# Side-chain swaps in a nanobody against an archaeal AsnC/Lrp protein

The starting design was a 120-residue nanobody set against helices and adjoining loops of an AsnC/Lrp ligand-binding domain protein, a transcription regulator from unclassified Candidatus Bathyarchaeota.

Target sequence: MRAYIFVKTKPATSLRVVDRIKKRVKEVVQADAIYGRFDAVIIIEAPDLDSINEILYKVIEKDPNIIHTETSLVLSS

Starting nanobody: QVQLVESGGGLVQAGGSLRLSCAASGSTISDYSLGWYRQAPGKQREVVATSYSDGRTYYADSVKGRFTISRDNDKNTVDLQMNNLKPEDTADYYCRASGIDDDGTYVPYWGQGTQVTVSS

The predicted pose of the binder on its target:
Amino acid sequence: MRAYIFVKTKPATSLRVVDRIKKRVKEVVQADAIYGRFDAVIIIEAPDLDSINEILYKVIEKDPNIIHTETSLVLSS
Amino acid sequence: QVQLVESGGGLVQAGGSLRLSCAASGSTISDYSLGWYRQAPGKQREVVATSYSDGRTYYADSVKGRFTISRDNDKNTVDLQMNNLKPEDTADYYCRASGIDDDGTYVPYWGQGTQVTVSS
Repeated sequence: MRAYIFVKTKPATSLRVVDRIKKRVKEVVQADAIYGRFDAVIIIEAPDLDSINEILYKVIEKDPNIIHTETSLVLSS
Repeated sequence: QVQLVESGGGLVQAGGSLRLSCAASGSTISDYSLGWYRQAPGKQREVVATSYSDGRTYYADSVKGRFTISRDNDKNTVDLQMNNLKPEDTADYYCRASGIDDDGTYVPYWGQGTQVTVSS
């Protein structure tokens, strides 16, 4: 199961957030700082929805520079 | 670091029962989510059952009422009791533990798997 986590960060912190999350979550496939509505995107692959939520709650949402997240699950065929 | 070793797999007739056991070493598992997953040939790996550290459990719809997950934090084990087995339960079964390691990193651990074959 793949999830796209769109992240709003504190000003000028998106690169640090991306770097920190890549180091702290082994299941990160890709993470990028971006411009636009959000400041970063984190792509994770985990075996089920509860594993994705555990990563969100225990790691990503506890990051001191993350203000808000919105998560979209990849539709599989 | 955590190491997981599954046991209890084998050949069983349809309608039979089997108990899988997963022994953890290297760290206590009391704060970890523990689960059983399976993968049949040519299929994606799927969750079978999960025992959360807060005492909640989850079961896939295909196994509800037939399978029971139980954890023993003192023995550092998680077991899967499988009753009324069906040929479609034939798969490699994997133990998974996940949580925050000592260095603050979220890490999943997997066992090597145990084969379950259910014959008709």

All structures and outcomes were computational predictions, untested by experiment. Numbering ran sequentially along each chain, without an antibody scheme.

The binder's Ser33 (CDR1), Ser98 and Tyr106 (both CDR3) hydrogen-bonded to target Glu54. Tyr106 also lay against target Ile55 and Val59 and paired its backbone with those of Arg24 and Lys26. Binder Arg96 formed a salt bridge with target Glu27, while framework residues Tyr37, Val47 and Trp110 covered target Pro47 and Asp48.

## S98R

The S98R variant underperformed the starting design in silico. Binder Ser98 had hydrogen-bonded to target Glu54, and although arginine offered a complementary charge, no reliable pose emerged. The long side chain may have lacked room.

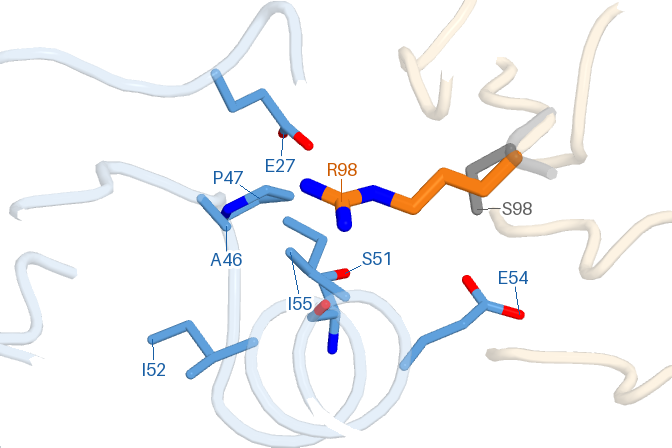
S98R laid onto the earlier pose near target Ser51, Glu54 and Ile55, with the old side chain gray, the new one orange and target residues blue. The close-ups each come from a single predicted structure, whose polar contacts are dashed; only those that persist from model to model count as bonds in the text.

## S33V

S33V also underperformed the start. Valine lacked the hydroxyl through which binder Ser33 reached target Glu54, a plausible cost, although the complex was too uncertain to show new contacts.

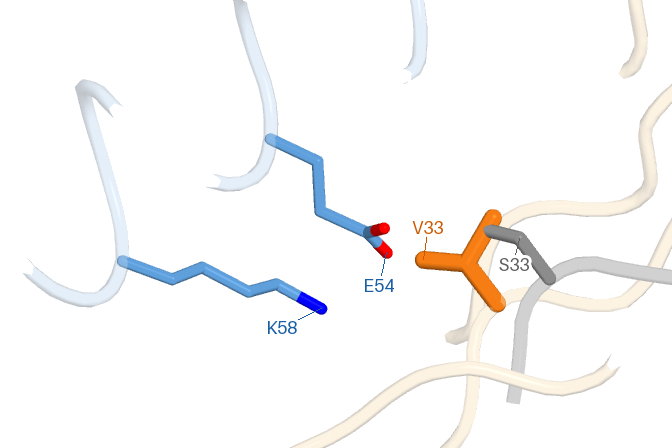
S33V beside target Glu54 and Lys58.

## S33T+R96H

Together, S33T+R96H underperformed the starting design. Threonine kept a hydroxyl for target Glu54, but histidine, shorter and mostly neutral, seemed a poor substitute for an arginine that engaged target Glu27, Pro47 and Ser51. The nanobody had no dependable placement, and neither swap could be blamed alone.

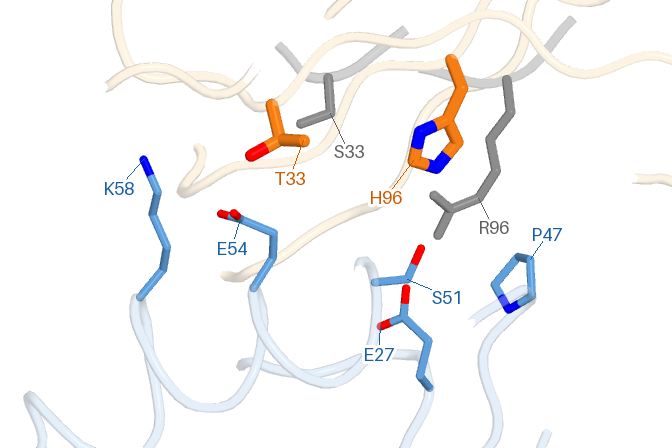
S33T+R96H with target Glu27, Pro47, Ser51 and Glu54.

## S33D+G99Y

The start outperformed S33D+G99Y in silico. Aspartate put an acid where serine had bonded to target Glu54, and tyrosine added bulk at a CDR3 glycine with no consistent target contact. Repulsion or altered loop shape could have contributed, but the pose remained unresolved.

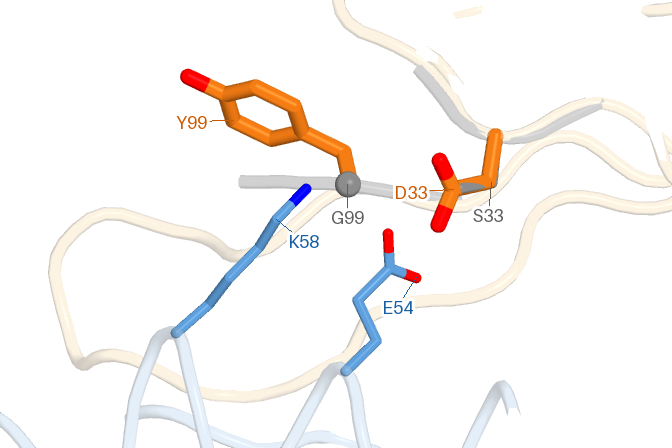
S33D+G99Y laid onto the earlier pose near target Glu54 and Lys58.

## S98Y+Y106H

S98Y+Y106H underperformed, leaving the start as the current lead. The swaps replaced residues that bonded to target Glu54, including the ring resting on Ile55 and Val59. No trustworthy arrangement was predicted, and their effects could not be separated.

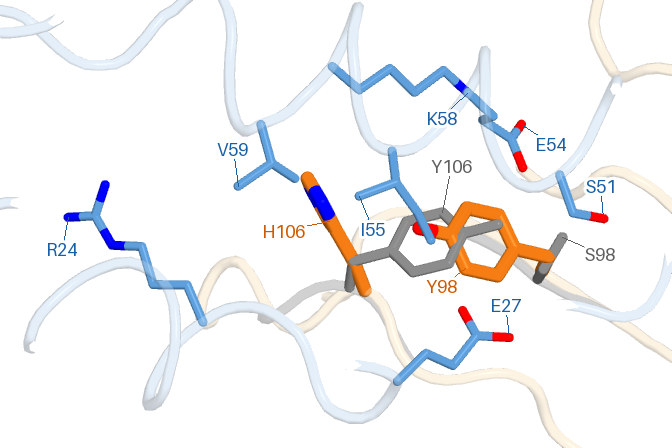
S98Y+Y106H laid onto the earlier pose near target Arg24, Glu54, Ile55 and Val59.

## D31E

D31E performed on a par with the current lead. Both aspartate and the longer glutamate only grazed target Lys58 from CDR1, so the extra reach apparently added nothing. The swap was not kept.

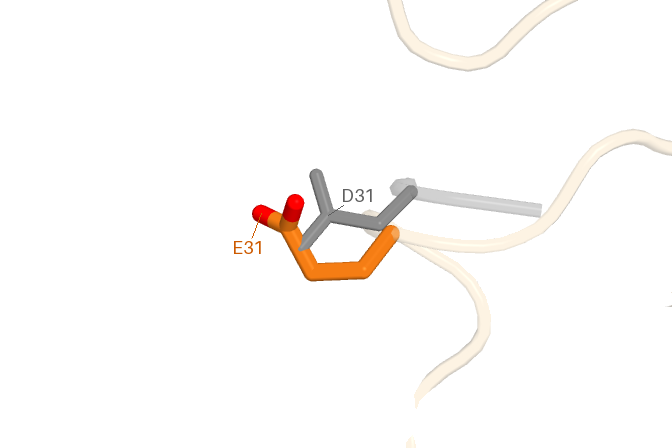
D31E, with no target residue close enough to be drawn.

## Y52P

Y52P outperformed the start by a wide margin in silico and became the current lead. Binder Tyr52, in CDR2, had leaned on and hydrogen-bonded to target Asp50, whereas proline only brushed Asp50 and Glu54. Binder Thr50 now bonded to Asp50, and the backbone of binder Asp31 to target Lys58.

The binder's Ser33, Ser98 and Tyr106 lost their hydrogen bonds to Glu54, with Ser33 resting against it instead. These exchanges did not readily explain so large a gain; a smaller, more rigid residue may have let CDR2 settle better.

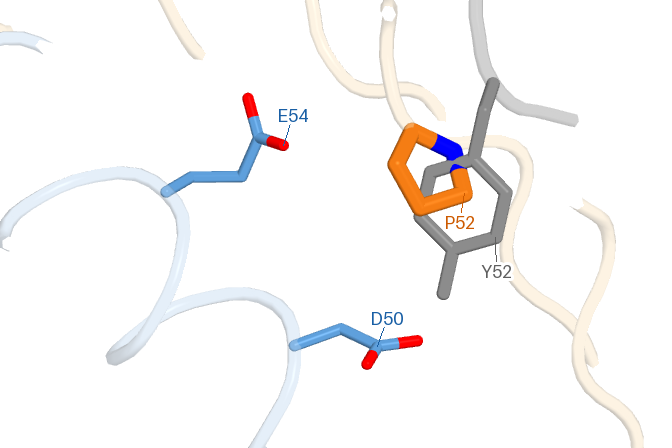
Y52P beside target Asp50 and Glu54.

## S53D+I100V

Against the new lead, S53D+I100V underperformed. In CDR2, Asp53 turned serine's hydrogen bond with target Lys58 into a salt bridge. In CDR3, Val100 skimmed target Lys58 and Val59, where isoleucine had skimmed only Lys58. The hydrogen bonds to target Glu54 returned, while binder Asp31 lost its backbone bond and Ser33 its packing. These contacts left the decline unexplained.

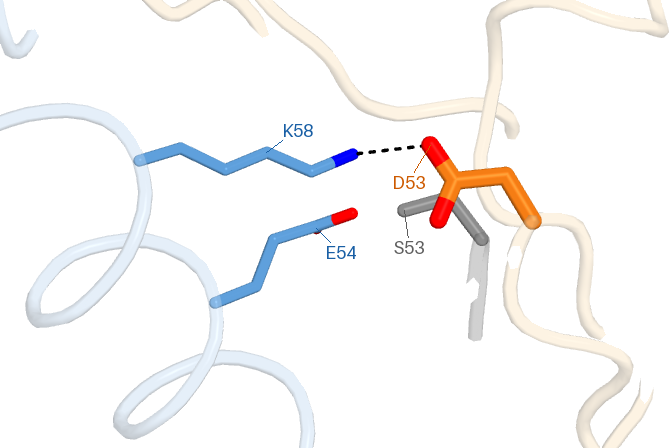
S53D beside target Glu54 and Lys58.

## P108A

On its own, P108A underperformed the current lead severely. Binder Pro108 had rested against target Glu27, and with alanine the nanobody could not be placed reliably. In this background, proline's packing or its restraint on CDR3 may have mattered.

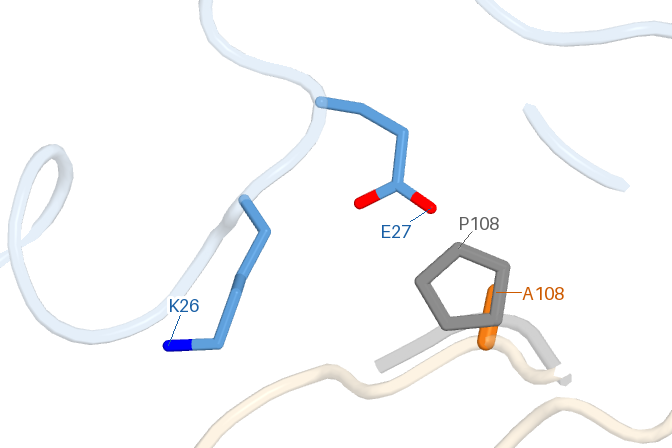
P108A beside target Lys26 and Glu27.

## Y58L

The current lead outperformed Y58L. Binder Tyr58, in CDR2, had made glancing contact with target Asp50, and leucine held no lasting contact. So small a loss offered only a partial explanation.

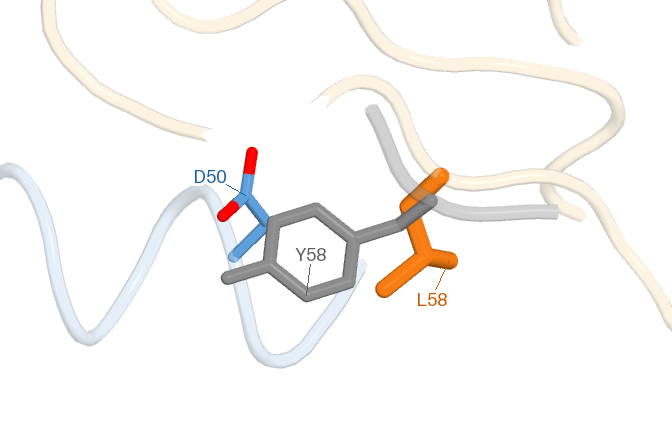
Y58L beside target Asp50.

## I100A

I100A likewise underperformed in silico. Binder Ile100 had just reached target Lys58, whereas alanine made no steady contact, suggesting that a methyl group was too small here.

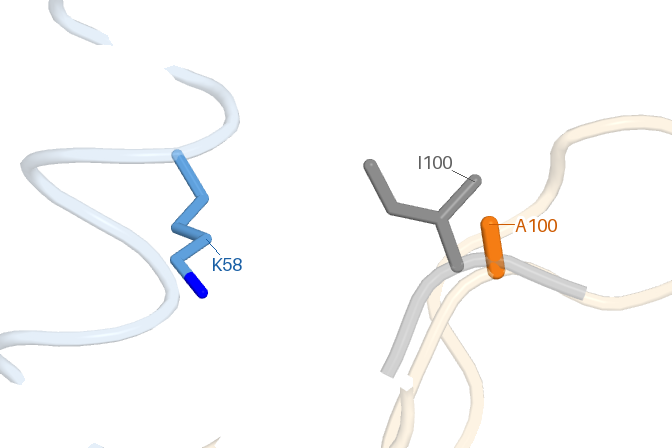
I100A beside target Lys58.

## S53D+P108A

The S53D+P108A variant outperformed the current lead and replaced it. Binder Asp53 traded serine's hydrogen bond for a salt bridge with target Lys58. Ala108 kept little of proline's contact with target Glu27, against which binder Tyr106 now packed. The binder's Ser33 and Ser98 regained their bonds to target Glu54, while its Arg96 salt bridge, Asp31 backbone bond and Ser33 packing disappeared.

Each swap had appeared in an underperforming variant, so the benefit seemed to depend on their combination.

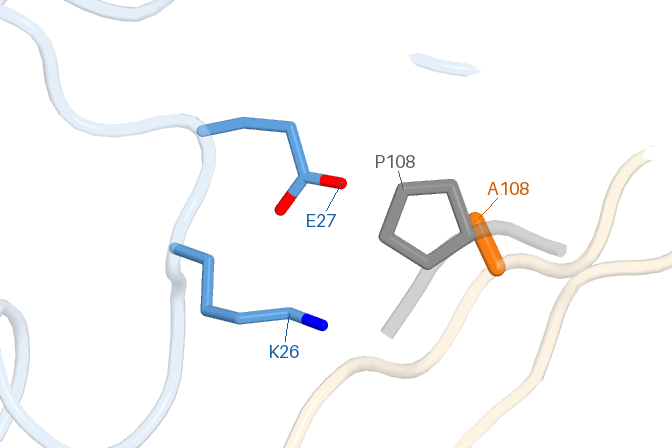
P108A, from the paired swap, beside target Lys26 and Glu27.

## S33D

S33D underperformed the updated lead by a large margin. Binder Asp33 gained a salt bridge to target Lys58 but pressed its negative charge against Glu54, serine's former hydrogen-bond partner. The repulsion probably outweighed the new attraction.

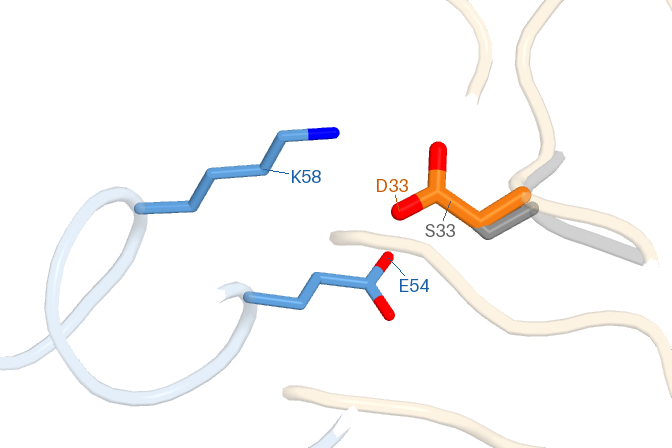
S33D beside target Glu54 and Lys58.

## S33M+G104H

S33M+G104H also underperformed heavily in silico. Methionine spread across target Asp50, Ser51 and Glu54 without replacing serine's hydrogen bond. In CDR3, glycine had lightly touched target Arg24 and Val59, and histidine grazed only Arg24. Covering polar groups with a nonpolar chain may have been costly, though neither swap was tested alone.

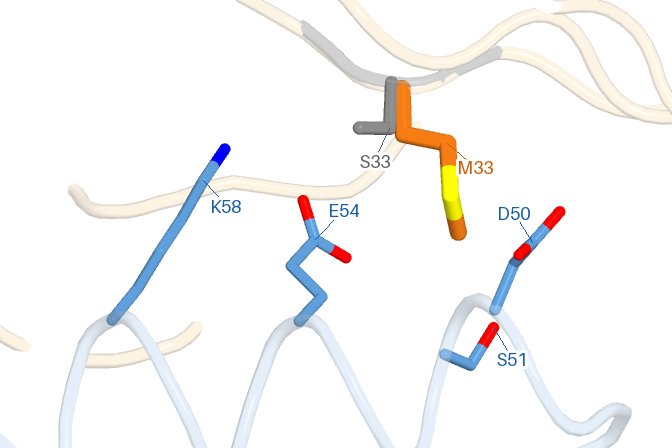
S33M among target Asp50, Ser51, Glu54 and Lys58.

## I100V

As a single swap, I100V outperformed the current lead and was carried forward. In that lead, binder Ile100 packed against target Lys58; valine lay against both Lys58 and Val59. The shorter branched chain apparently fitted this helix better, at least in a background containing Ala108, which the earlier S53D+I100V variant had lacked.

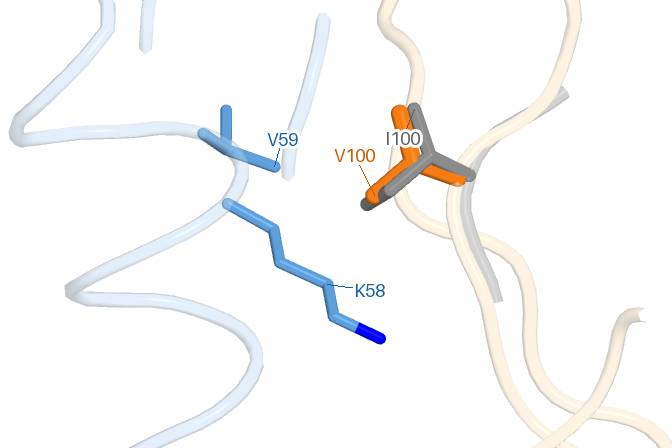
I100V beside target Lys58 and Val59.

## T50Y

T50Y underperformed the current lead in silico. Tyrosine exchanged the CDR2 threonine's hydrogen bond to target Asp50 for simple packing, and binder Tyr37 lost its packing against target Pro47. The ring may have nudged the framework away.

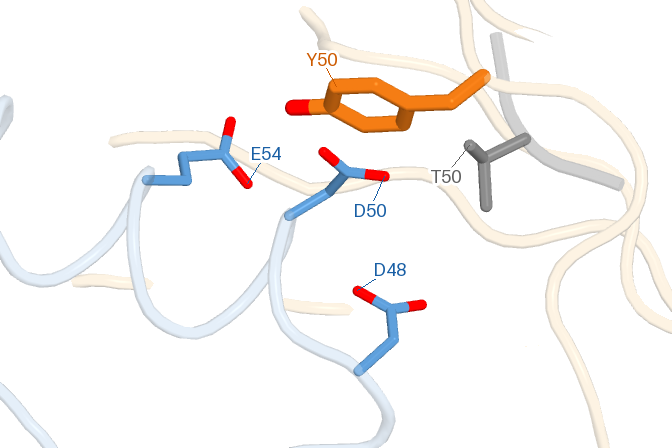
T50Y near target Asp48, Asp50 and Glu54.

## A108F

The current lead far outperformed A108F. Phenylalanine lay against target Glu27, which binder Ala108 had scarcely reached. A bulky hydrophobic ring probably suited this charged spot poorly, despite the added contact.

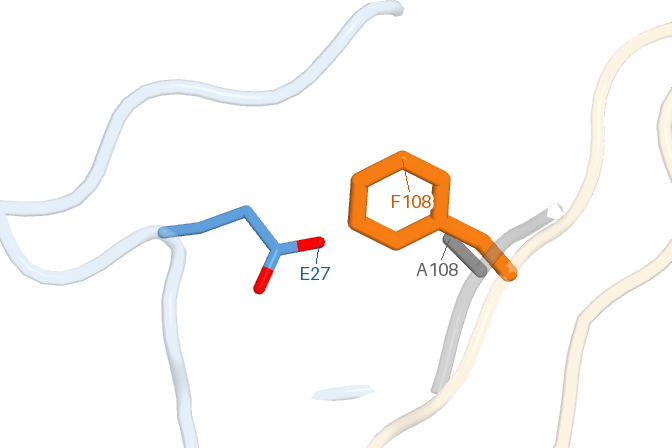
A108F beside target Glu27.

## Y52P+S53D+I100V+P108A

The best design overall carried Y52P+S53D+I100V+P108A. It far outperformed the start in silico, with a confidently predicted interface.

Final nanobody: QVQLVESGGGLVQAGGSLRLSCAASGSTISDYSLGWYRQAPGKQREVVATSPDDGRTYYADSVKGRFTISRDNDKNTVDLQMNNLKPEDTADYYCRASGVDDDGTYVAYWGQGTQVTVSS

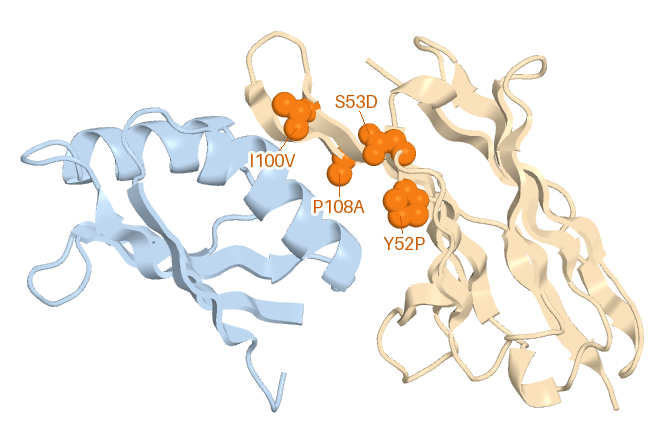
The final complex, with the target pale blue, the binder pale orange and side chains differing from the start as orange spheres.

The predictions favored small polar side chains facing the target's acidic helix: binder Ser33 and Ser98 at Glu54, and Thr50 at Asp50. Binder Tyr106 added a hydrogen bond to Glu54, aromatic packing and backbone pairing with target Arg24, which binder Thr105 also touched. The binder's Tyr37, Val47, Arg96 and Trp110 covered the target's Pro47–Asp48 loop, although the framework positions were never varied.

Among the binder's swaps, the predictions most clearly favored proline at 52, followed by an acid at 53 for target Lys58 in combination with alanine at 108, and then, in that background, valine at 100 against target Lys58 and Val59. They disfavored every variant that replaced binder Ser33, as well as bulky residues at 50, 98 or 108, leucine at 58, alanine at 100, and alanine at 108 without Asp53.